# Side-chain swaps in a nanobody against an acylphosphatase

The target was an acylphosphatase, or possibly one domain of it, from an unclassified Elusimicrobiota bacterium.

Target sequence: MMRLKLRISGSVQGVGYRFFMQGLARRQDLTGWVRNCSNGDVETEAQGQKERLEDFILQLEKGHPWAQVSKIMREPLPEKILEKGFEIRF

Starting nanobody (VHH): QVQLQESGGGLVQAGGSLRLSCAASGQTSSITHVGWFRQAPGKEREFVALIEIRGGYTYYADSVQGRFTISRDNAETTVYLQMNSLKPEDTAVYYCAAKARSVSNPGERLTYWGQGTQVTVSS

Predicted starting complex, target first:
């Protein structure tokens, strides 16, 4: 079980990327949240099994057909106990 | 080459429903994703819904979640957008878009757009 903060840069807003991410996270049993940043980035915290997080990141980079991801920055975070769901924050 | 033809737009009262169709022709076996986008006058084009053809997974914009459903007809190369509980703010030209694999360059995606269909929701 691990938690990551991800900052995703590129052409990633306005193409349904947050909803793509929410669906993917739920299928991978990840908890956390995602939001659009004012500078055009997408920011997320995601928590779950290491292998599932690795697949999640791969799909964030290459899996959305209308997004163009230029960079994903990662930062490890402390786990949150009893977190449920993966929600879009505005 | 892929060609997309939208149909099903029109005028409907608020609270009503419409079903849009996007018929694909040409090399349709190369299509990996189909999406719906919309553009209201004076606004930027925005994402509405997306379906992955192989896996069947669907994704929606916040503004339509729970009201719109994207689906696919397995017997034909047609993708639908069922729009329920329509609101005046759903008024826009709706565009079908497809992503397809490039035969020449594996990993490249080609984008095709339809011409659009007008949806008008009156109060």
């Amino acid at each position: 079980m691990m938690r990551l903060k991800l900052r995703i840069s590129g052409s990633v807003q306005g193409v349904g990327y947050r909803f793509f991410m929410q669906g993917l996270a739920r299928r991978q049993d990840l908890t956390g949240w995602v939001r659009n940043c004012s500078n055009g980035d997408v920011e997320t915290e995601a928590q779950g099994q290491k292998e599932r997080l690795e697949d999640f990141i791969l799909q964030l980079e290459k899996g959305h057909p209308w997004a163009q991801v230029s960079k994903i920055m990662r930062e490890p975070l402390p786990e949150k106990i009893l977190e449920k769901g993966f929600e879009i924050r505005f | 080459q892929v060609q997309l033809q939208e149909s099903g737009g029109g005028l409907v009262q608020a609270g009503g429903s419409l079903r849009l169709s996007c018929a694909a022709s040409g090399q349709t076996s190369s299509i990996t994703h189909v999406g719906w986008f919309r553009q209201a006058p004076g606004k930027e084009r925005e994402f509405v819904a997306l379906i992955e053809i192989r896996g069947g997974y669907t994704y929606y914009a916040d503004s339509v979640q729970g009201r719109f459903t994207i689906s696919r007809d397995n017997a034909e190369t047609t993708v639908y957008l069922q729009m329920n509980s329509l609101k005046p703010e759903d008024t826009a030209v709706y565009y079908c878009a497809a992503k397809a694999r490039s035969v020449s360059n594996p990993g490249e995606r080609l984008t095709y757009w339809g011409q659009g269909t007008q949806v008008t929701v009156s109060s």

The site on the target combined a helix bearing F19, F20 and R27 with two loops, one around V15 and the other carrying H64, P65 and W66. Numbering is sequential along each chain and follows no antibody scheme.

At the start, the binder's H33, F37, L50, A97 and K99 gathered around target W66, and K99 also hydrogen-bonded to the backbone of target P65. Binder F47 lay against target G14, V15 and G16, while binder Y57, Y59 and D62 faced the helix. Every structure, gain, loss and tie described here was computed rather than measured.

## 1. Y59→V, A97→E and A98→D

The first mutant combined Y59→V in CDR2 with A97→E and A98→D in CDR3, and it ranked about level with the start. Valine kept contact with target F19 and F20 and added G16, but could not make tyrosine's hydrogen bond to R27. Binder E97 hydrogen-bonded to target W66, where alanine had simply packed, and D98 made no lasting contact. Gains and losses may have cancelled, and the swaps were not kept.

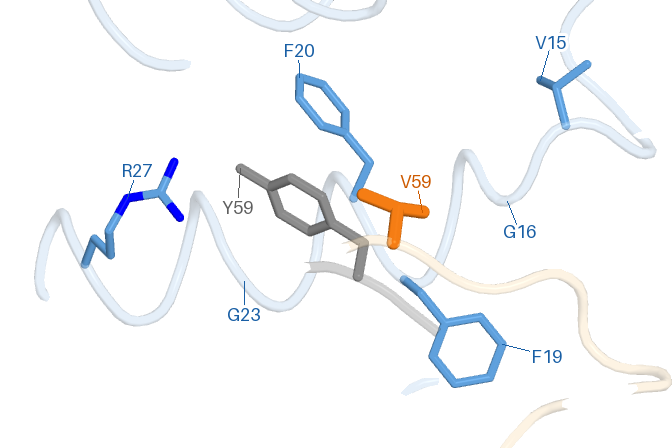
Y59→V near target G16, F19, F20 and R27, with the old side chain gray, the new one orange and target residues blue. Throughout, dashed lines are the polar contacts of just the one model drawn; the discussion ignores those that don't recur across predictions.

## 2. V34→M, G35→W and A98→L

With V34→M and G35→W in CDR1 and A98→L in CDR3, predicted affinity decreased. All three original residues had only grazed target W66, and the mutant could not be placed reliably on the target. Larger side chains may have crowded this region or disturbed the nanobody's own packing.

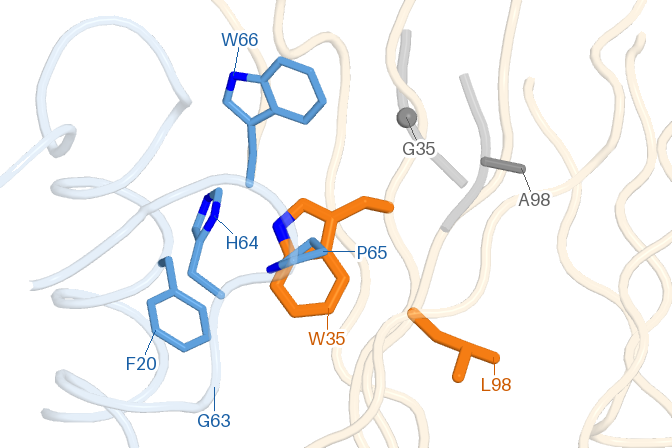
G35→W and A98→L beside target H64, P65 and W66.

## 3. G35→I, Y59→E and K99→L

The swaps G35→I, Y59→E and K99→L were together computed to be unfavorable. No dependable binding arrangement emerged, leaving only the old contacts as clues. Binder Y59 had rested on target F19 and F20, a hydrophobic surface that probably suits a carboxylate poorly. K99, which had held the target's P65 and W66, was replaced at the same time.

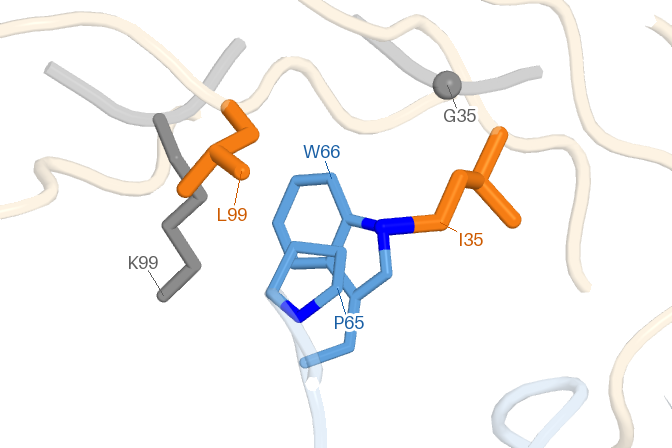
K99→L and G35→I with target P65 and W66.

## 4. Y57→R, Y59→H and A97→M

A mutant carrying Y57→R, Y59→H and A97→M ranked lower than the start, and its position on the target was uncertain. Both binder tyrosines had engaged target R27, Y57 by packing and Y59 by a hydrogen bond. An arginine at 57 could have brought like charges together, although that swap was not tested alone.

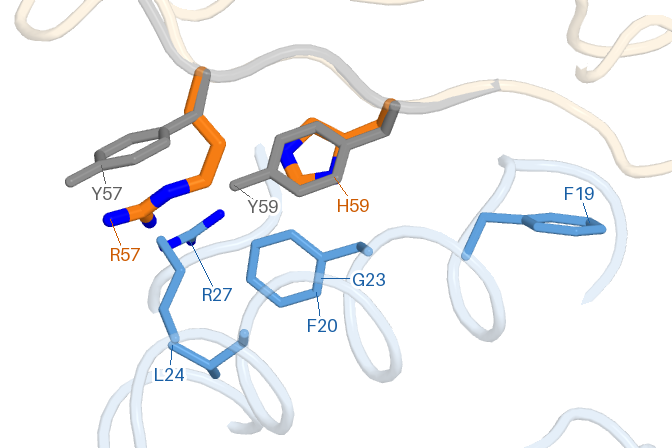
Y59→H and Y57→R, overlaid on the earlier design's pose, near target F19, F20 and R27.

## 5. Y59→L, A98→V and K99→Q

After Y59→L, A98→V and K99→Q, the modelled interface deteriorated, with no convincing fit to the target. Leucine preserved hydrophobicity at binder position 59 but lacked the ring and hydroxyl that had met the target helix. Glutamine removed the charge of K99, which had lain along target P65 and W66. Either loss could have mattered.

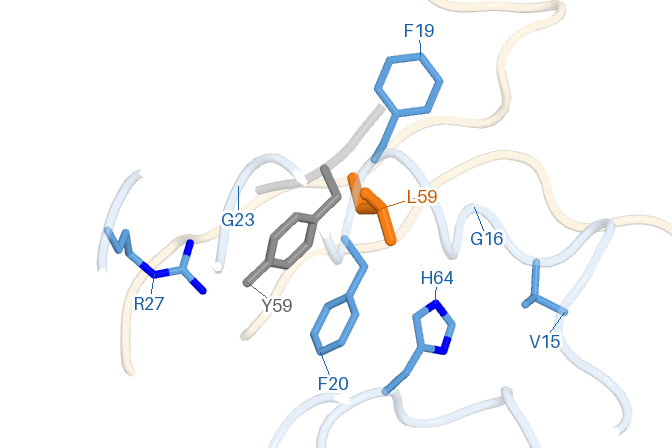
Y59→L among target G16, F19, F20 and R27.

## 6. Y57→E, Y59→F and A97→M

For Y57→E, Y59→F and A97→M, predicted affinity was lower. Glutamate at binder position 57 might seem a natural partner for target R27, but no trustworthy complex supported a salt bridge. Phenylalanine gave up the hydroxyl of Y59, and methionine added bulk where alanine had touched target W66.

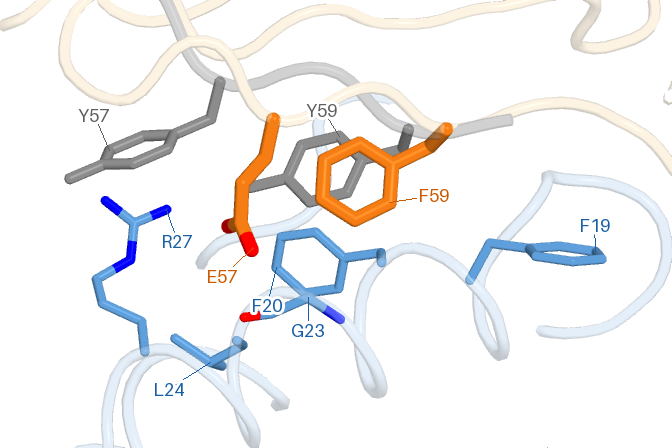
Y59→F and Y57→E facing target F19, F20 and R27.

## 7. Y57→D, Y59→W and A97→M

Combining Y57→D, Y59→W and A97→M gave a mutant that ranked lower and had no well-defined placement. Like mutants 4 and 6, it put a charge at binder position 57 and a methionine at 97. The result therefore said little about tryptophan at 59 itself.

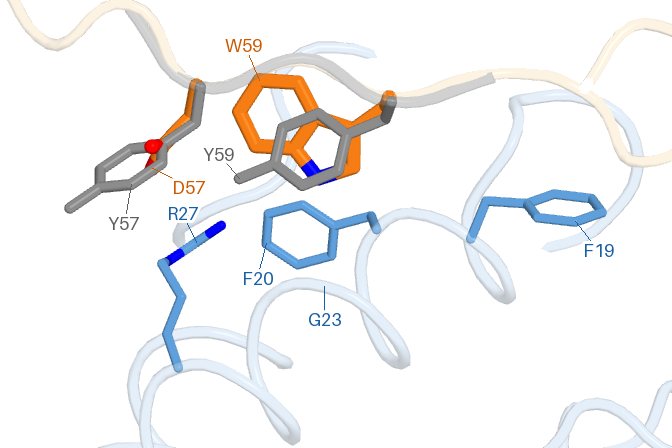
Y59→W and Y57→D, superimposed on the earlier design's pose, with target F19, F20 and R27.

## 8. I53→L

The single CDR2 swap I53→L left predicted affinity essentially unchanged. Neither side chain made persistent contact with the target, so exchanging one isomer for the other presumably mattered little. The starting nanobody remained the best design so far.

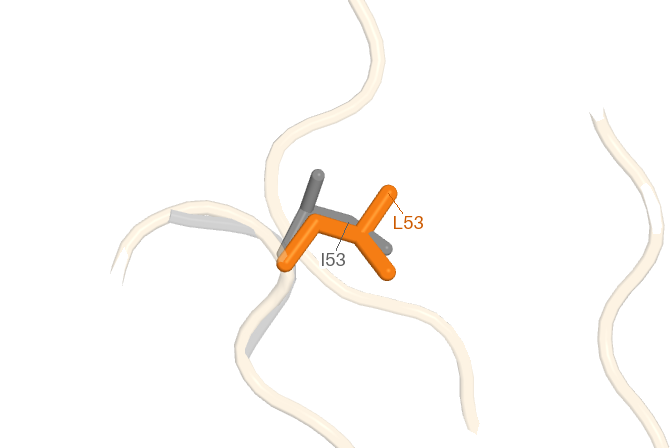
I53→L, with no target residue near enough to draw.

## 9. L50→S

With L50→S alone in CDR2, the modelled interface improved. Leucine had packed against target P65 and W66, whereas serine stayed against W66 and formed a hydrogen bond to it. Nearby, binder Y57 gained packing and a backbone hydrogen bond at target G23, and binder Y59 reached target G16.

Tryptophan is largely hydrophobic, but its ring NH can donate a hydrogen bond. A small hydroxyl-bearing partner seems to have exploited this while letting CDR2 settle closer. This mutant became the best design so far.

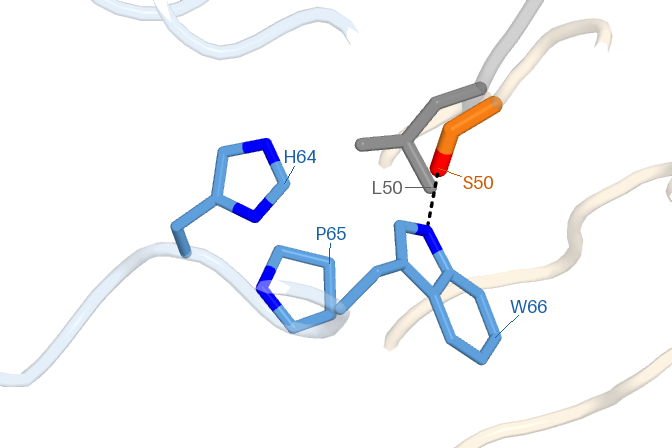
L50→S next to target H64, P65 and W66.

## 10. H33→Y, G35→K and R109→K

When H33→Y, G35→K and R109→K were added to the S50 design, predicted affinity decreased sharply, and no reliable complex was obtained. Binder H33 had leaned on target P65, while G35 and R109 had only brushed the same loop. A long, charged lysine in place of glycine near target W66 was a plausible cause, as was the larger ring at 33.

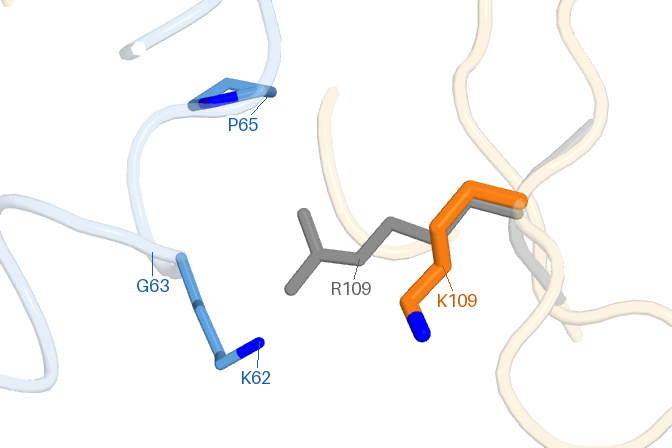
R109→K, laid onto the earlier design's pose, near target K62, G63 and P65.

## 11. V34→A, Y59→L and K99→L

The mutant with V34→A, Y59→L and K99→L ranked lower than the best design so far, and its orientation was unresolved. In the S50 design, binder Y59 had touched target G16, F19, F20 and H64 and hydrogen-bonded to H64. A leucine side chain could not supply that bond, though the other swaps may also have contributed.

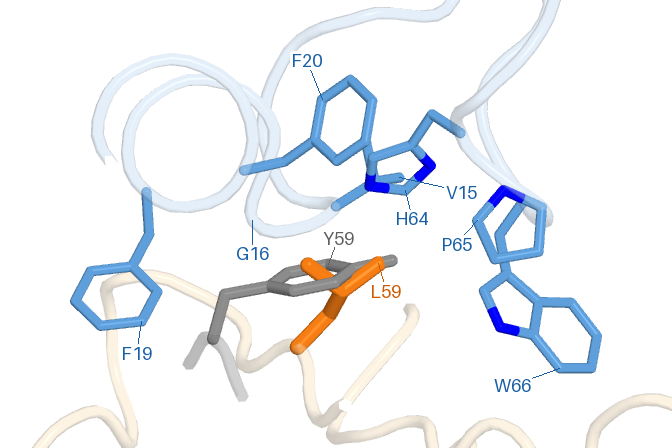
Y59→L amid target G16, F19, F20 and H64.

## 12. K99→T, R109→L and T111→E

Three CDR3 swaps, K99→T, R109→L and T111→E, were computed to be unfavorable and left the binding geometry in doubt. Of the original residues, only K99 had packed substantially on the target, at P65 and W66. The shorter threonine may have been unable to replace the long hydrocarbon stretch of lysine against those rings.

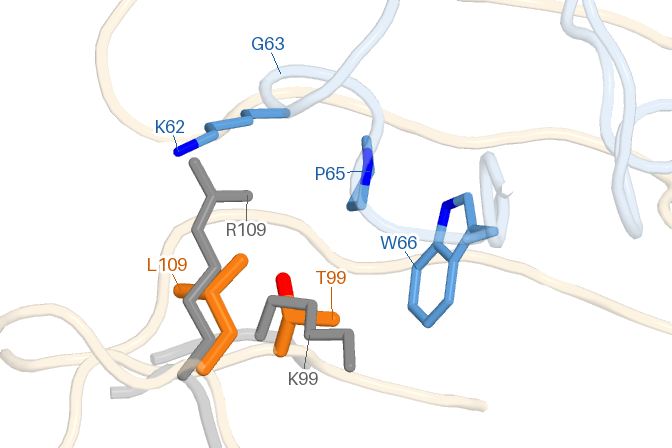
K99→T and R109→L alongside target K62, G63, P65 and W66.

## 13. H33→M, Y59→F and R109→W

Following H33→M, Y59→F and R109→W, the modelled interface deteriorated severely, and the nanobody found no credible placement. Phenylalanine could not reproduce the hydrogen bond from binder Y59 to target H64. The mutant also lost the histidine that met target P65 and gained a bulky ring near that loop, so no single cause stood out.

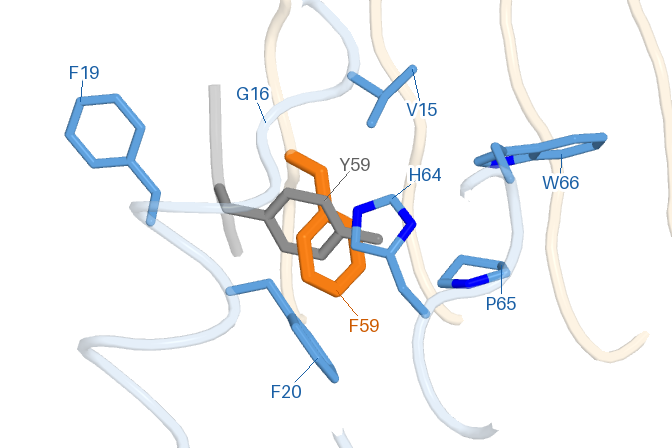
Y59→F with target F19, F20, H64 and P65.

## 14. V34→A, S50→L and Y57→L

With V34→A, S50→L and Y57→L, predicted affinity was far lower, and the complex was poorly defined. Restoring leucine at binder position 50 removed the hydroxyl that had bonded to target W66. Binder Y57 had packed against target G23 and R27 and hydrogen-bonded to the backbone of F19 and G23. Since the starting design had accommodated L50, the other swaps probably added to the damage.

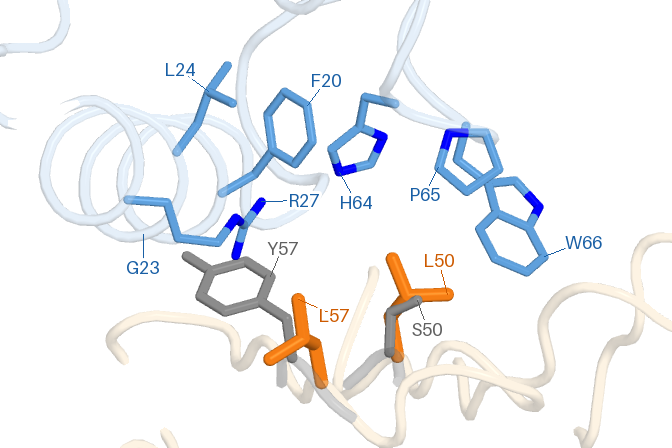
Y57→L and S50→L near target G23, R27, P65 and W66.

## 15. Y57→D, Y59→R and A97→P

The combination of Y57→D, Y59→R and A97→P ranked much lower, with no dependable model of the bound state. Charged side chains replaced both binder rings that had covered the target helix, probably a poor match for the surface around F19 and F20. Proline at 97 may also have distorted the binder's backbone beside target W66.

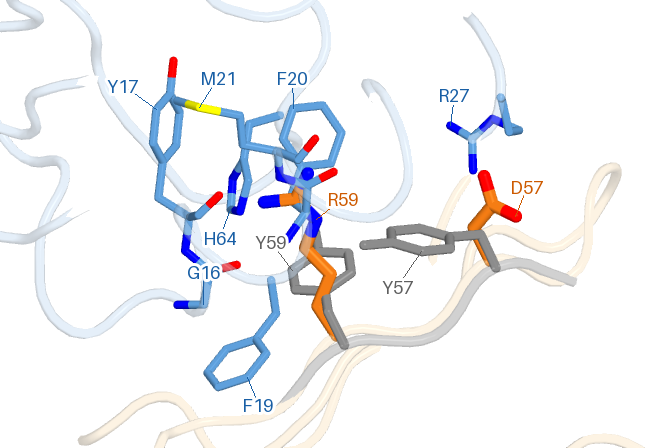
Y59→R and Y57→D, overlaid on the earlier design's pose, beside target F19, F20, R27 and H64.

## 16. S50→V, Y59→V and A98→V

Introducing S50→V, Y59→V and A98→V was computed to be strongly unfavorable, and the mutant could not be positioned with confidence. Valine lacks the hydroxyl through which binder S50 and Y59 could bond to target W66 and H64, respectively. V59 had been tolerated in mutant 1, so the loss likely reflected the accompanying swaps or the different background.

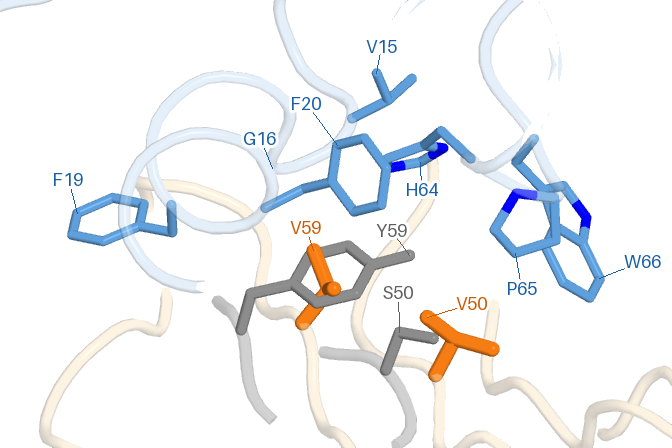
Y59→V and S50→V facing target F19, F20, H64 and W66.

## 17. Y57→W, Y59→W and L110→I

After Y57→W, Y59→W and L110→I, predicted affinity increased. Binder W57 gave up tyrosine's backbone hydrogen bonds but covered target F20 and L24 as well as G23 and R27. Binder W59 retained the tyrosine's contacts, including the hydrogen bond to target H64, and added packing on P65 and a hydrogen bond to the V15 backbone. Position 110 had no lasting contact before or after.

The broader rings plausibly fitted the hydrophobic surface better, though no swap was isolated. W59 had also appeared in the lower-ranked mutant 7, a reminder that a swap must be read with its companions. All three swaps joined S50 in the best design so far.

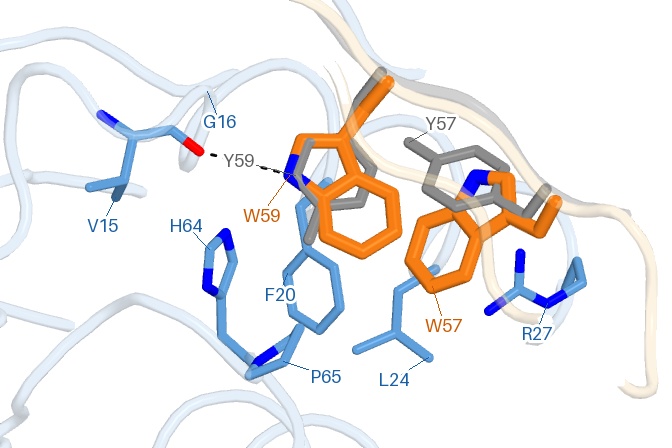
Y59→W and Y57→W with target V15, F20, L24, R27, H64 and P65.

## 18. V34→Y, W57→G and T111→I

The mutant bearing V34→Y, W57→G and T111→I ranked far lower. Glycine lost the contacts that binder W57 had made with the target helix, and the nanobody shifted. Binder F47 left target V15 and G16, and binder H33 moved from target P65 to W66, which Y34 only skimmed.

New contacts did not compensate: binder I111 met target W66, binder F37 met target V15, and binder E44 formed a salt bridge with target R18. The ring at 57 may have helped hold the whole nanobody in position.

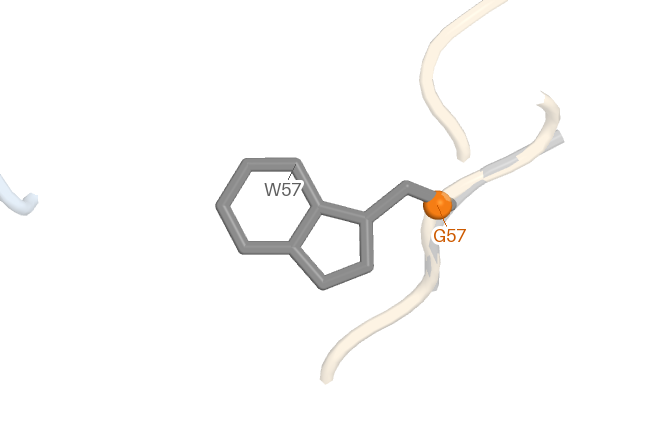
W57→G, with the old binder laid onto the new pose and no target residue close enough to draw.

## 19. G55→Y, G107→S and R109→K

With G55→Y, G107→S and R109→K, predicted affinity was higher. Binder positions 55 and 107 had no persistent target contact before or after, and K109 merely grazed target K62, where arginine had grazed K62 and H64. Binder W57 even lost its packing on target F20, G23 and L24. The contacts did not explain the gain, but all three swaps were kept.

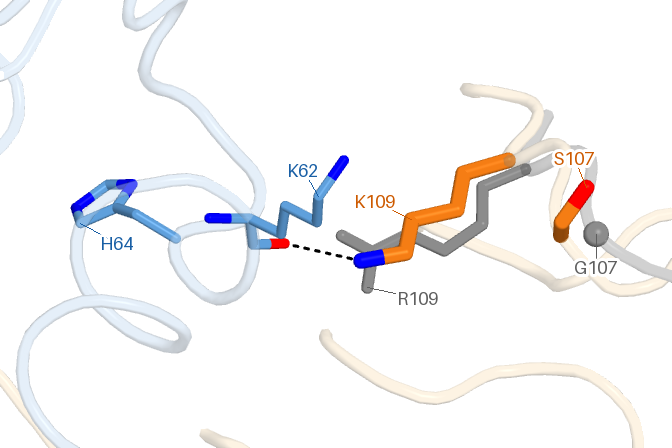
R109→K and G107→S near target K62 and H64.

## What the predictions favor

Mutant 19 was the best design overall: QVQLQESGGGLVQAGGSLRLSCAASGQTSSITHVGWFRQAPGKEREFVASIEIRYGWTWYADSVQGRFTISRDNAETTVYLQMNSLKPEDTAVYYCAAKARSVSNPSEKITYWGQGTQVTVSS

It carried L50→S, G55→Y, Y57→W, Y59→W, G107→S, R109→K and L110→I. It ranked far higher than the start, and its interface was predicted with moderate confidence.

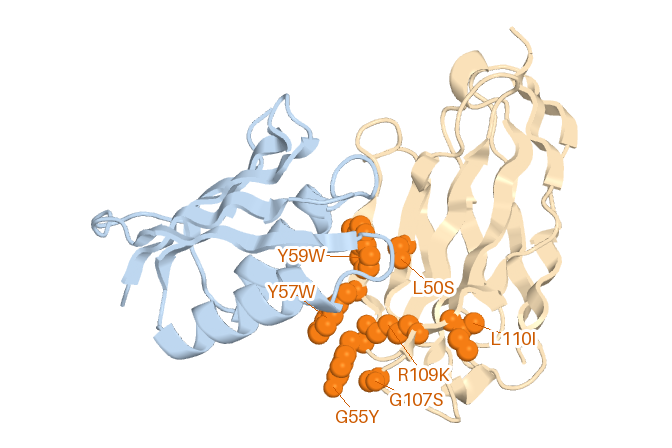
The whole final complex, with the target pale blue, the binder pale orange and side chains that differ from the start as orange spheres.

The predictions favor a binder that surrounds target P65 and W66 while covering the neighboring helix. Around that loop, they favor a small hydrogen-bonding side chain at binder position 50, where serine gave the only gain traced to a single swap. It was supported by the rings of binder H33, F37 and F47, the compact A97 and the long K99.

Toward the helix, they favor large aromatic residues at binder positions 57 and 59. In the final design, W57 lay against target R27, and W59 spanned target F19 and F20 and both loops, hydrogen-bonding to H64 and the V15 backbone. From the binder's framework, the acidic D62 paired with target R18 and joined Q65 against target F19.

The predictions argue against bulk at binder position 35, charge at 57 or 59, loss of the ring at 57, a purely hydrophobic residue at 50, and replacement of H33 or K99. Most of these cautions came from combined swaps, so they are less certain than the preference for serine over leucine at 50.